# Reading a Binder Against a NUDIX Domain, One Replacement at a Time

The target is a NUDIX domain-containing protein from Streptomyces.

Target sequence: MGAAAVVTNSSGDIFLGRSIRGMRELPGGRVEAGESAQAAVVRELAEGTGPTAYEEDAHVITILHDDRLDMRRISPVIRVTDWEGEPVLRGPERFSRWEWHPLHTLATLGRIFMPSAQALNAVWPGTLPGLPPIHSYPCAVAVPSRARRAGRGHAAARPDG

Starting binder sequence: NKKRIIKELEEAIKTVEKLMKKYKKNKKELKEFLNFLKSLLKQVKKGKFLPDAKQLLKAAKQIIKEFKKYAKQ

Backbone model:
């Protein structure tokens, strides 16, 4: 099972890797035996990019089901709400660099790895038109980019019981 | 409401296991989904991710409903 990480900065930009083949993709990877999807995303971020995140700050925001015959997979999409450190390139054999992209520019980026494009469009419908159909089962109540704003400078603005 | 979430997760796991026995197609994706549910149950039993678990259960029930349609076809 593959899990994808949606990481945003204080400006709401999306964290993407550029593969050595010239595609952009979300950080993430396979969920290993006995590992949660949240743990897998945290591990893959540390291994590939360097930032330290914690499982309690990793939330499944949707589950994707691709039921096309040759794709057939379940893919959790995980929002990371807090992290420490600066991205560095670790594993240059797969990625050439890490990038921050404004949401409104995603459609102009050229080639995006299809599962990453489907995940991004499921989280922000309409940002990447023309994708193959996929089932999306939302699990989050709030808009993901708003919950990450300003390093929680707006925490507890309104308590709700 | 940890106890209710655990009970519903256990029921969902049993349902997916029954679907895997009855419906031989799509066994790979059903296995992946089963492992996801088992991992979520383990997290909830340890008191992790309880606020998320309710919404994940809702999503899981919708996915199971979709798999049941395949089993009938």
């Amino acid at each position: 099972m593959g899990a994808a990480a949606v990481v945003t900065n204080s400006s709401g930009d999306i964290f993407l890797g550029r593969s050595i083949r010239g595609m952009r993709e979300l950080p993430g990877g396979r969920v290993e035996a006995g590992e949660s999807a949240q743990a897998a995303v945290v591990r893959e971020l540390a291994e590939g990019t360097g930032p330290t995140a914690y499982e309690e700050d990793a939330h499944v925001i949707t589950i994707l089901h691709d039921d096309r015959l040759d794709m057939r997979r379940i893919s959790p999409v995980i929002r990371v709400t807090d992290w420490e450190g600066e991205p560095v390139l670790r594993g240059p054999e797969r990625f050439s660099r890490w990038e921050w992209h404004p949401l409104h520019t995603l459609a102009t980026l050229g080639r995006i790895f299809m599962p990453s494009a489907q995940a991004l469009n499921a989280v922000w419908p309409g940002t990447l038109p023309g994708l193959p159909p996929i089932h999306s089962y939302p699990c989050a109540v709030a808009v993901p980019s708003r919950a990450r704003r300003a390093g929680r400078g707006h925490a507890a603005a309104r308590p709700d019981g | 409401n940890k106890k209710r979430i655990i009970k519903e997760l256990e029921e969902a796991i049993k349902t997916v296991e029954k679907l895997m026995k009855k419906y031989k197609k799509n066994k790979k994706e059903l296995k992946e989904f089963l492992n996801f549910l088992k991992s979520l149950l383990k997290q909830v039993k340890k008191g992790k991710f309880l606020p998320d678990a309710k919404q994940l259960l809702k999503a899981a029930k919708q996915i199971i409903k979709e798999f049941k349609k395949y089993a009938k076809q």

Every structure and every binding effect described here is a computed estimate, not a measurement, and would need experiments to confirm it.

## 1. Phe49 to Leu, Gln55 to Arg

Give me a call on Phe49 to Leu together with Gln55 to Arg: keep, cut, or indifferent?

Keep; binding is predicted to improve, and the pair becomes the new parent sequence. Phe49, in a loop of the binder, rests against the target's Glu55, while Leu49 has only a marginal contact with the target's Gln38. On helix 3, the binder's Gln55 touches the target's Cys139 and Val141; Arg55 keeps only Cys139. Elsewhere, the binder's Asn26 gains a hydrogen bond to the backbone of the target's Asp70, and the binder's Tyr70 lets go of the target's Asp67. These contacts don't clearly explain the gain, and the two replacements can't be separated.

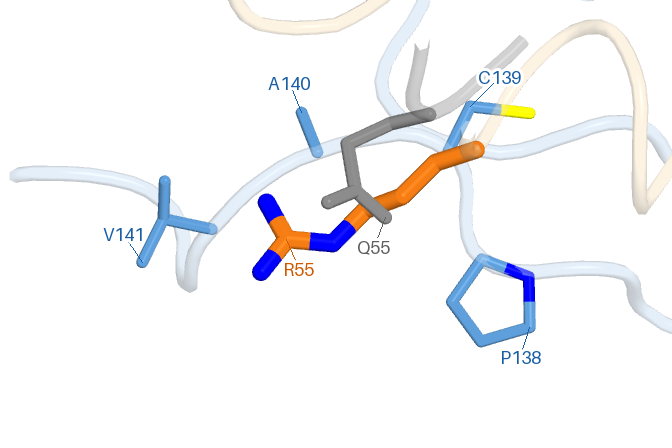
Gln55 to Arg on the binder, with the old side chain in gray, the new one in orange, and the target's Pro138, Cys139, Ala140 and Val141 in blue. Here and below, any dashes link polar atoms that lie close in one sampled model; only those that persist from model to model count as bonds in the text.

## 2. Glu29 to Tyr, Phe67 to Gln

If it isn't too much trouble, could you let me know whether Glu29 to Tyr with Phe67 to Gln is likely to hurt the interaction with the target?

Yes, it likely hurts it, and badly, so the parent sequence stays. On helix 2, Glu29 sits against the target's Arg72; Tyr29 covers both Arg72 and Arg73. On helix 3, Phe67 lies on the target's Arg72 and Ile74, whereas Gln67 hydrogen-bonds to His65 instead. The whole pose also shifts, and the binder's Phe36 loses the target's Pro76. One plausible factor is that a polar Gln is a poorer partner for Ile74 than an aromatic ring, though the round doesn't isolate it.

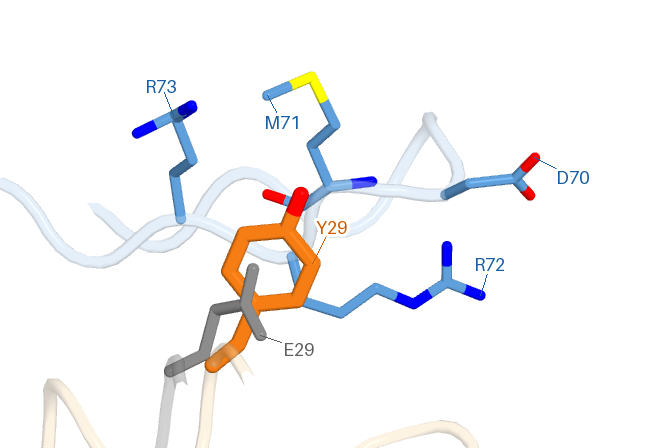
Glu29 to Tyr on the binder, beside the target's Asp70, Met71, Arg72 and Arg73.

## 3. Glu29 to Ile, Leu49 to Val, Arg55 to Glu

Does the trio of Glu29 to Ile, Leu49 to Val and Arg55 to Glu make this binder stickier to the target?

No, far less sticky by prediction, and the parent sequence stands. Ile29 actually reaches more of the target than Glu29 does, touching Arg72, Arg73 and Ile74. Val49 loses the slight contact Leu49 has with Gln38, and Glu55 stays on Cys139 just as Arg55 does. The losses lie nearby: the binder's Asn26 gives up Asp70 and Arg72, and its Phe36 again gives up Pro76. Those neighboring losses may matter more than what Ile29 gains, but three replacements at once leave the cause open.

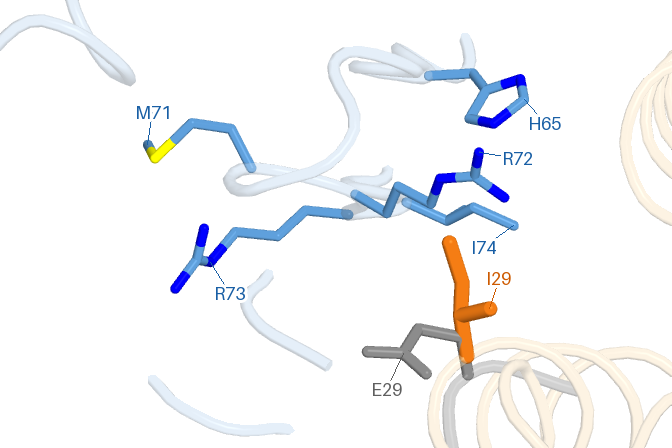
Glu29 to Ile on the binder, beside the target's His65, Met71, Arg72, Arg73 and Ile74.

## 4. Glu32 to Leu, Gln62 to Phe, Tyr70 to Trp

Is the set of Glu32 to Leu, Gln62 to Phe and Tyr70 to Trp an upgrade?

No, a steep downgrade by prediction, so nothing carries forward. In the parent sequence, Glu32 on helix 2 touches the target's Met1 and hydrogen-bonds to its backbone. On helix 3, Gln62 lies on Tyr137 and Tyr70 on Arg72. With all three replaced, the model no longer settles on a trustworthy arrangement, so the new contacts can't be read. One likely cost is clear from chemistry alone: a Leu side chain can't make the hydrogen bond that Glu32 makes.

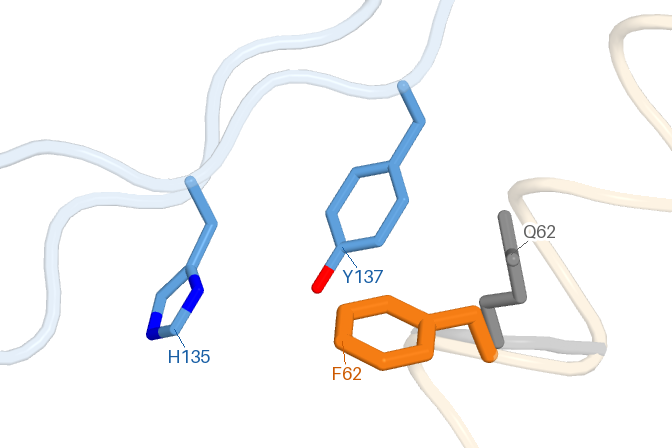
Gln62 to Phe on the binder, laid onto the earlier design's pose, beside the target's His135 and Tyr137.

## 5. Ser39 to Leu, Ala59 to Val

Is Ser39 to Leu combined with Ala59 to Val harmful or helpful?

Harmful, apparently, and by a wide predicted margin; the parent sequence is unchanged. Ser39, on helix 2, sits against the target's Ser36, and Ala59, on helix 3, against Tyr137. Neither new residue has a dependable placement in the model. Leu39 puts a larger, nonpolar side chain where a small polar one met a polar Ser, which may be part of the trouble. Val59 could be equally to blame.

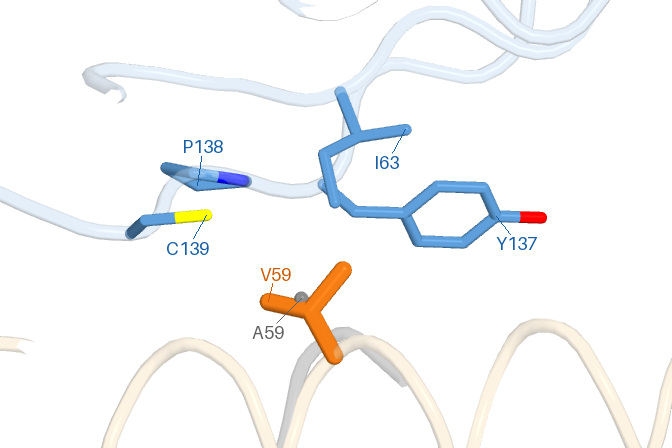
Ala59 to Val on the binder, beside the target's Ile63, Tyr137, Pro138 and Cys139.

## 6. Leu49 to Tyr, Gln62 to Arg

Give me a call on Leu49 to Tyr with Gln62 to Arg: keep, cut, or indifferent?

Cut; binding is predicted to worsen sharply, and the parent sequence holds. This may surprise you, because the contacts look richer. Tyr49 hydrogen-bonds to the backbone of the target's Glu55 and lies on His59, where Leu49 has only a slight touch on Gln38. Arg62 remains on Tyr137, just like Gln62. The contacts don't explain the drop, a reminder that a new hydrogen bond in a model is no guarantee of a better design.

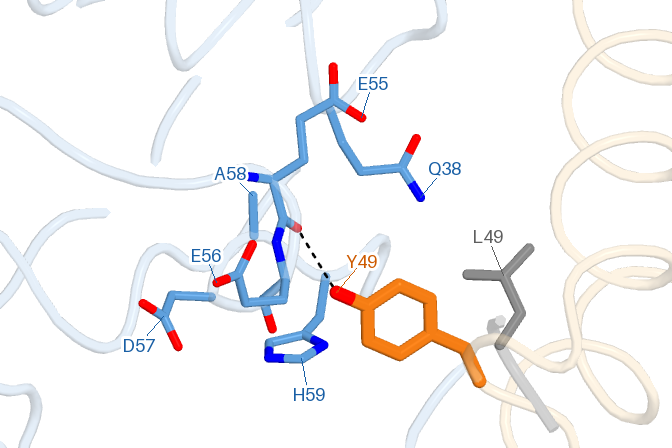
Leu49 to Tyr on the binder, beside the target's Gln38, Glu55, Glu56, Asp57, Ala58 and His59.

## 7. Ile63 to Phe, Glu66 to Gln, Tyr70 to Trp

If you have a moment, is the combination of Ile63 to Phe, Glu66 to Gln and Tyr70 to Trp likely to hurt the interaction with the target?

Yes, it likely hurts it severely, and the parent sequence remains. All three positions are on helix 3. Ile63 nestles among the target's Ile63, Ile74 and Tyr137. Glu66 touches His65, its own backbone hydrogen-bonds to Arg72, and its negative charge sits near that of Asp67. Tyr70 lies on Arg72. You might expect neutral Gln66 to relieve the charge clash, but the set fails anyway, without a reliable pose to inspect. Phe63 is bulkier than Ile63, so a poorer fit there is one possibility.

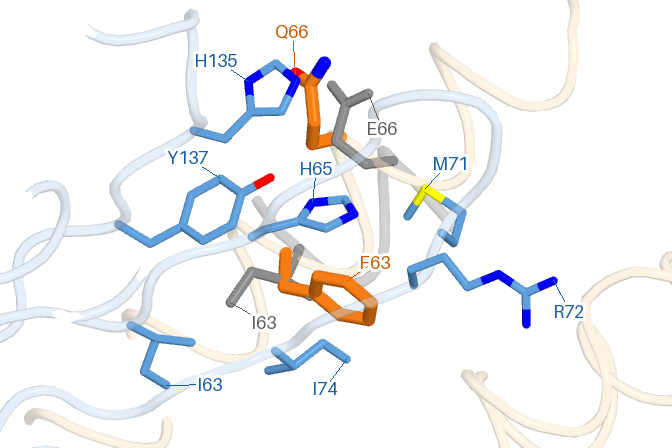
Ile63 to Phe and Glu66 to Gln on the binder, beside the target's Ile63, His65, Met71, Arg72, Ile74, His135 and Tyr137.

## 8. Glu29 to Asp, Phe33 to Ile

Does Glu29 to Asp plus Phe33 to Ile make this binder stickier to the target?

No, much less sticky according to the model, so the parent sequence is kept. Both positions are on helix 2, with Glu29 against the target's Arg72 and Phe33 against Ile74. Asp29 keeps the negative charge on a shorter side chain, and Ile33 stays nonpolar but gives up the aromatic ring. These are mild changes on paper, yet the predicted pose is no longer dependable. Perhaps the smaller Ile33 covers the target's Ile74 less well, but the pair can't tell us.

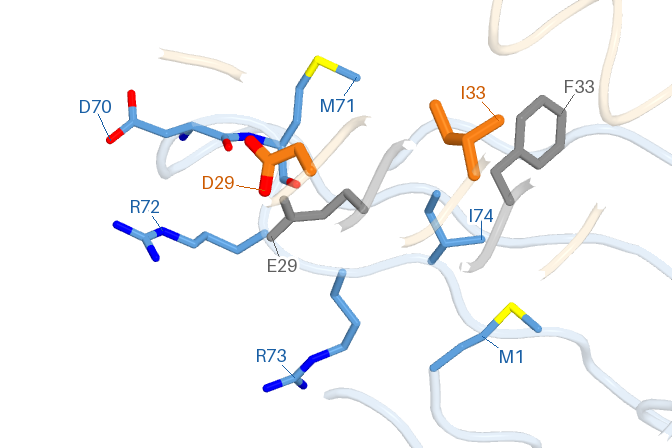
Glu29 to Asp and Phe33 to Ile on the binder, beside the target's Met1, Asp70, Met71, Arg72, Arg73 and Ile74.

## 9. Glu32 to Phe, Arg55 to Ile

Is Glu32 to Phe with Arg55 to Ile an upgrade?

No, a large downgrade by prediction, and the parent sequence stays put. Glu32 again stands to lose its hydrogen bond to the backbone of the target's Met1, since Phe has no group to replace it. That is a reasonable partial explanation. Arg55 touches Cys139, and you might guess that a nonpolar Ile would suit that neighbor, but the prediction offers no support for the idea. The modelled complex is too uncertain to show where either new side chain goes.

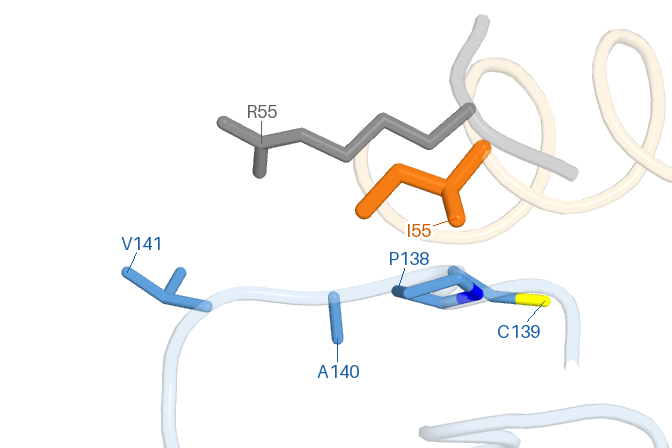
Arg55 to Ile on the binder, laid onto the earlier design's pose, beside the target's Pro138, Cys139, Ala140 and Val141.

## 10. Gln43 to Phe, Arg55 to Tyr

Is the pairing of Gln43 to Phe and Arg55 to Tyr harmful or helpful?

Harmful, apparently, with a large predicted loss; the parent sequence goes on unchanged. On helix 2, Gln43 hydrogen-bonds to the target's Gln38, while Phe43 leans on Ser36 instead. Tyr55 keeps Cys139 and adds Ala140. Meanwhile the binder's Asn26 loses its bond to Asp70, and its Ser39 loses Ser36. Trading a polar side chain for a nonpolar one beside polar residues probably doesn't help, although Tyr55 may share the blame.

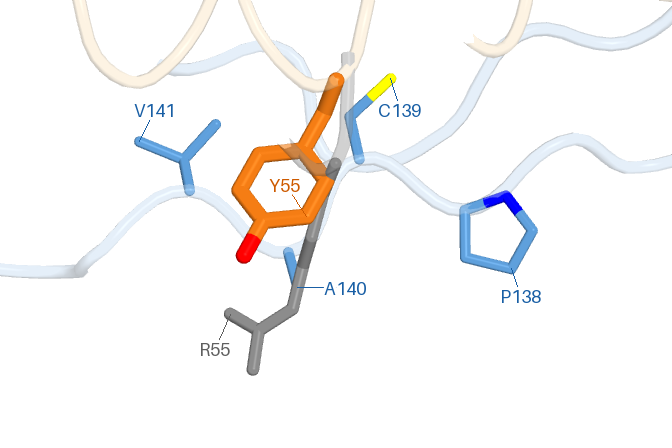
Arg55 to Tyr on the binder, beside the target's Pro138, Cys139, Ala140 and Val141.

## 11. Ala59 to Ile, Glu66 to Gln, Tyr70 to His

Give me a call on Ala59 to Ile, Glu66 to Gln and Tyr70 to His as a set: keep, cut, or indifferent?

Cut; binding is predicted to worsen greatly, and the parent sequence survives. Ile59 holds Tyr137 and adds Cys139. Gln66 trades His65 and Arg72 for a hydrogen bond to His135, and His70 hydrogen-bonds to Arg72, where Tyr70 simply rests on it. The binder's Asn26 and Glu29 also pick up hydrogen bonds, to Arg72 and His65, while its Gln43 loses the one to Gln38. So the set looks busy yet scores poorly. Losing the negative charge at position 66 may contribute, as Gln66 also appears in an earlier failing set.

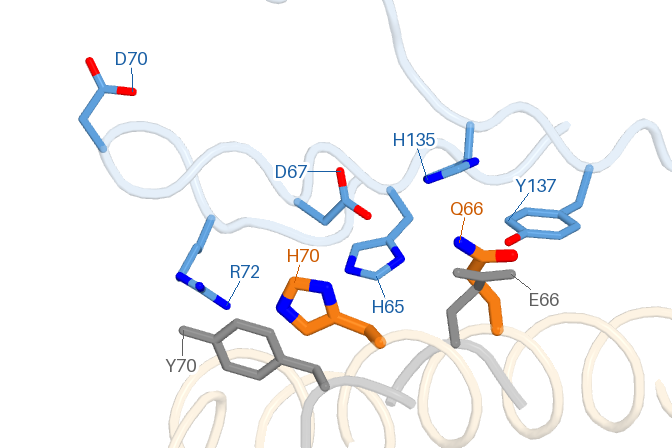
Glu66 to Gln and Tyr70 to His on the binder, beside the target's His65, Asp67, Asp70, Arg72, His135 and Tyr137.

## 12. Leu40 to Gln, Ala59 to Pro

Could you let me know whether Leu40 to Gln together with Ala59 to Pro is likely to hurt the interaction with the target?

No, it should actually help, and the model's improvement makes this the new parent sequence. On helix 2, Leu40 has no steady partner, while Gln40 hydrogen-bonds to the target's Gln38, a sensible match of polar with polar. On helix 3, Pro59 keeps Tyr137 and adds Cys139. Ile59 reached the same two residues in a failing set, so those contacts alone can't explain the gain. The pose shifts too: the binder's Glu32 now bonds to the backbone of Ile74 rather than Met1, Phe36 adds Val60, and Leu49 settles on Glu55.

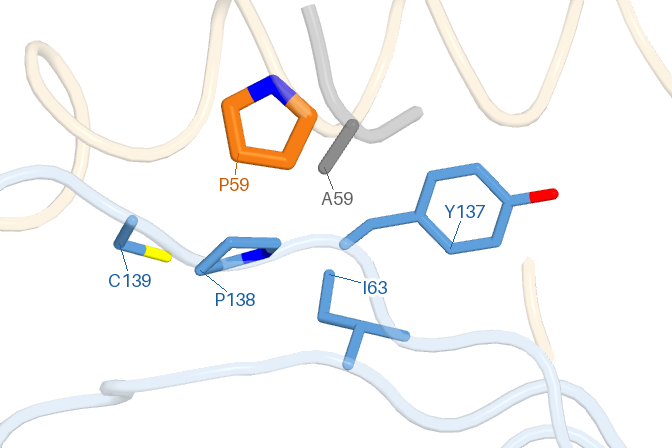
Ala59 to Pro on the binder, beside the target's Ile63, Tyr137, Pro138 and Cys139.

## 13. Glu29 to Pro, Tyr70 to Met

Does Glu29 to Pro with Tyr70 to Met make this binder stickier to the target?

No, about equally sticky by prediction, so the parent sequence is retained. In the new pose, Glu29 forms a salt bridge with the target's Arg72 and also touches Arg73. Pro29 still touches both but carries no charge to make the bridge. Tyr70 rests on His65 and hydrogen-bonds to Asp67; Met70 touches both without the hydrogen bond. The flat result suggests that the salt bridge isn't indispensable, unless Met70 quietly compensates for its loss.

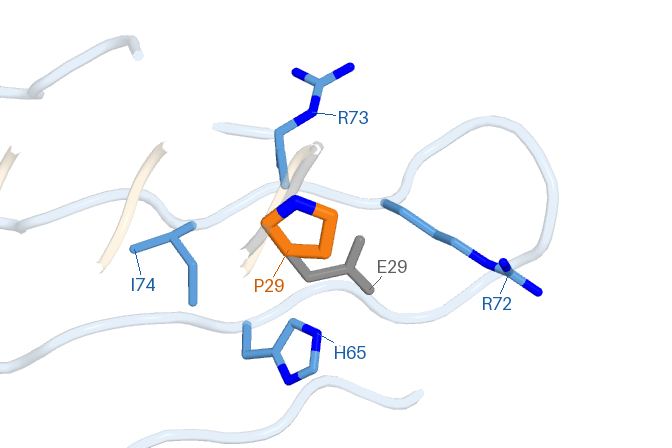
Glu29 to Pro on the binder, beside the target's His65, Arg72, Arg73 and Ile74.

## 14. Phe36 to Tyr, Pro59 to Ile, Gln62 to His

Is the trio of Phe36 to Tyr, Pro59 to Ile and Gln62 to His an upgrade?

No, a severe downgrade in the prediction, and the parent sequence stays. Phe36, on helix 2, is buried in company: the target's Met1, Ala37, Val60, Ile63 and Pro76 all touch it. Pro59 sits on Tyr137 and Cys139, and Gln62 on Tyr137. The replacements leave no pose worth reading in detail. Tyr36 differs from Phe36 by one polar hydroxyl, which is probably unwelcome in such a nonpolar pocket, but Ile59 and His62 change at the same time.

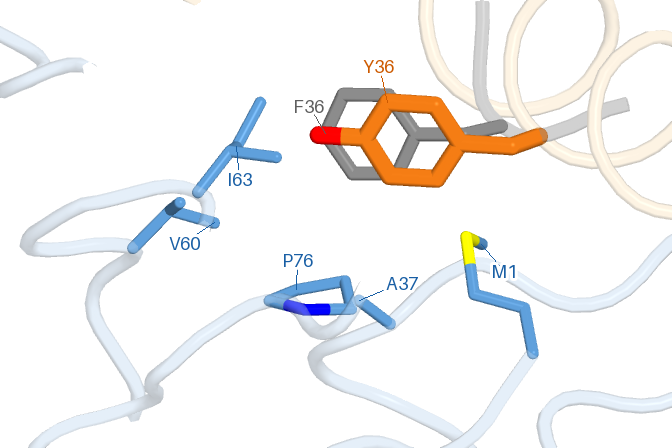
Phe36 to Tyr on the binder, beside the target's Met1, Ala37, Val60, Ile63 and Pro76.

## 15. Leu56 to Val, Tyr70 to Lys

Is Leu56 to Val with Tyr70 to Lys harmful or helpful?

Neither, apparently; predicted binding is about level, and the parent sequence is kept. On helix 3, Val56 stays on the target's Val60, as Leu56 does, so one nonpolar side chain stands in for another. Tyr70 gives up His65 and its hydrogen bond to Asp67, and Lys70 forms a salt bridge with Asp67 instead. Opposite charges suit each other there, which may offset what the ring provided. Around them, the binder's Asp52 swaps His59 for Gln38 and the backbone of Val60.

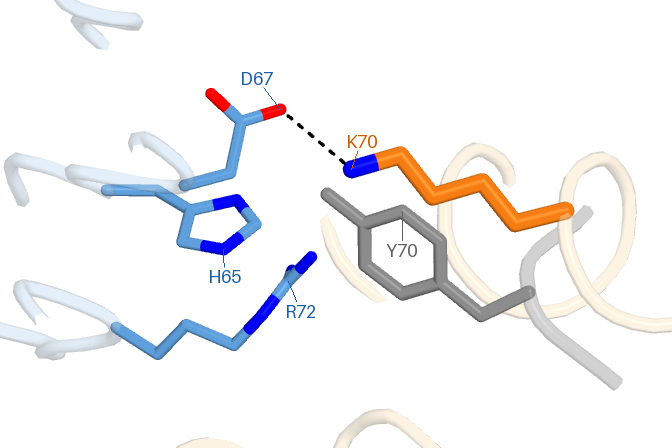
Tyr70 to Lys on the binder, beside the target's His65, Asp67 and Arg72.

## 16. Glu29 to Gln, Leu56 to Glu

Give me a call on Glu29 to Gln plus Leu56 to Glu: keep, cut, or indifferent?

Cut; binding is predicted to worsen by a wide margin, leaving the parent sequence in place. Gln29 can't form the salt bridge Glu29 has with the target's Arg72, but Pro29 couldn't either, and that round came out level. Leu56 is the more suggestive change: it rests on Val60, and a charged Glu is a poor match for a nonpolar partner. That remains an inference, as the modelled pose is unreliable and both replacements arrive together.

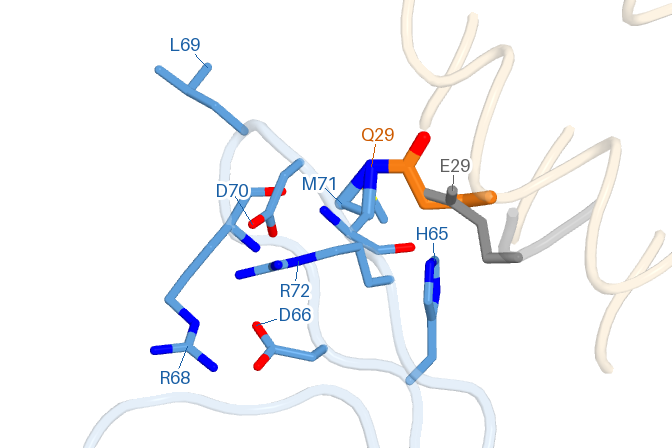
Glu29 to Gln on the binder, beside the target's His65, Asp66, Arg68, Leu69, Asp70, Met71 and Arg72.

## 17. Glu32 to Val, Ile63 to Leu

Would you say that Glu32 to Val with Ile63 to Leu is likely to hurt the interaction with the target?

Yes, it likely hurts it, plainly though not drastically, so the parent sequence stays. Val32 still touches the target's Met1 but loses the hydrogen bond Glu32 makes to the backbone of Ile74. Leu63 keeps Tyr137, gains His65 and Ile74, and leaves the target's Ile63. The missing hydrogen bond is a likely contributor, since Val has nothing to make it with, though Leu63 may also play a part.

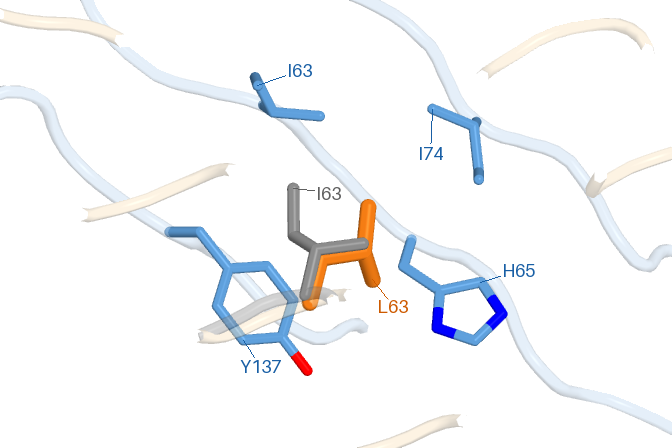
Ile63 to Leu on the binder, beside the target's Ile63, His65, Ile74 and Tyr137.

## 18. Ser39 to Gly, Gln62 to Glu, Glu66 to Asp

Does the set of Ser39 to Gly, Gln62 to Glu and Glu66 to Asp make this binder stickier to the target?

Yes, stickier by prediction, and the set is carried forward as the parent sequence. Gly39 only grazes the target's Glu35 and Ser36, where Ser39 had a firmer hold on Ser36. Glu62 stays on Tyr137. Asp66 also stays there and adds a hydrogen bond to it, which may help while keeping the acidic charge. The binder's Lys28 gains a hydrogen bond to the backbone of Arg72, and its Gln43 now touches Glu55, while Phe33 lets go of Ile74. No single replacement can claim the credit.

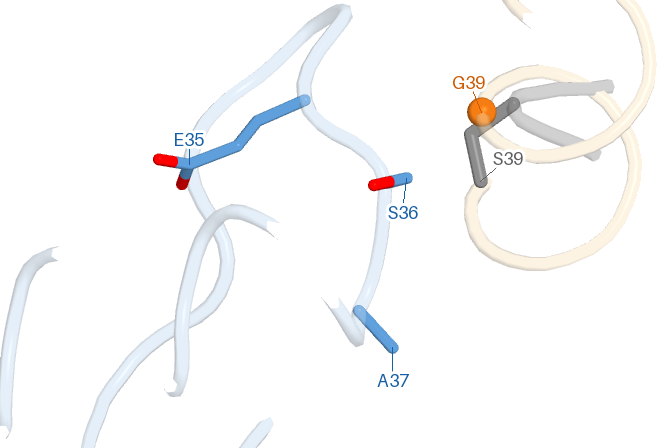
Ser39 to Gly on the binder, beside the target's Glu35, Ser36 and Ala37.

## The design that comes out ahead

The last parent sequence is the best overall, and it is predicted to bind far better than the starting binder. It carries Ser39 to Gly, Leu40 to Gln, Phe49 to Leu, Gln55 to Arg, Ala59 to Pro, Gln62 to Glu and Glu66 to Asp.

Final binder sequence: NKKRIIKELEEAIKTVEKLMKKYKKNKKELKEFLNFLKGQLKQVKKGKLLPDAKRLLKPAKEIIKDFKKYAKQ

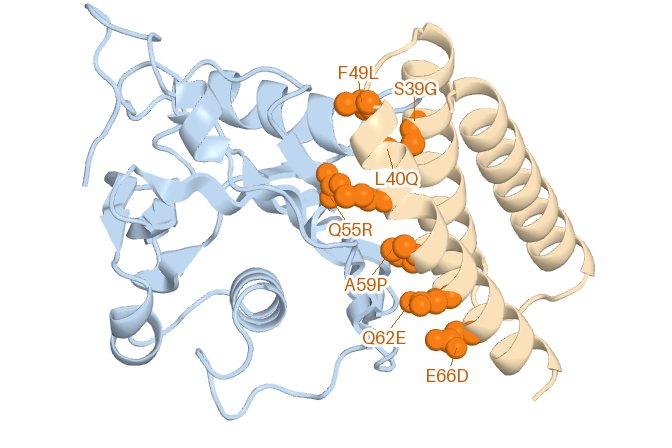
The whole final complex, with the target in pale blue, the binder in pale orange, and the side chains that differ from the start as orange spheres.

## What this target wants from a binder

The predictions favor a nonpolar core. Phe36 meets the target's Met1, Ala37, Val60, Ile63 and Pro76, and the one set that gives it a hydroxyl fails. Position 56, against Val60, seems to accept Leu or Val, while the set with Glu does badly. Ile63 sits against the target's Ile63 and Tyr137, and the sets with Phe or Leu there both lose. Phe67, against His65 and Ile74, is best left aromatic on the thin evidence of one failed set with Gln.

Around that core, polar side chains earn their places. Glu32 is the steadiest case: Leu, Phe and Val all appear in losing sets, and none can make its hydrogen bond. An acid at position 66 looks preferable to Gln, which loses in both of its sets. At position 62, beside Tyr137, Glu belongs to a winning set, while Phe, Arg and His belong to losing ones. Gln40 offers a polar partner for the target's Gln38.

Some positions call for caution. Glu29 pairs naturally with Arg72, yet Pro29 comes out level while Tyr, Ile, Asp and Gln sit in failing sets, so charge alone isn't the rule. Position 70 seems to tolerate Met or Lys, but the sets with Trp or His fail. Pro59 and Arg55 both arrive in winning sets and their tested alternatives do poorly, for reasons the contacts don't reveal. Near the target's Ser36, small Gly39 fares better than bulky Leu39.

What should you avoid? The predictions argue against putting charge or extra polarity into the nonpolar core, and against stripping the hydrogen-bonding group from position 32. They also warn against judging a replacement by its new contacts alone, since several sets gain attractive ones and still lose. Most replacements were tested in company, so treat each preference as a lead to test singly.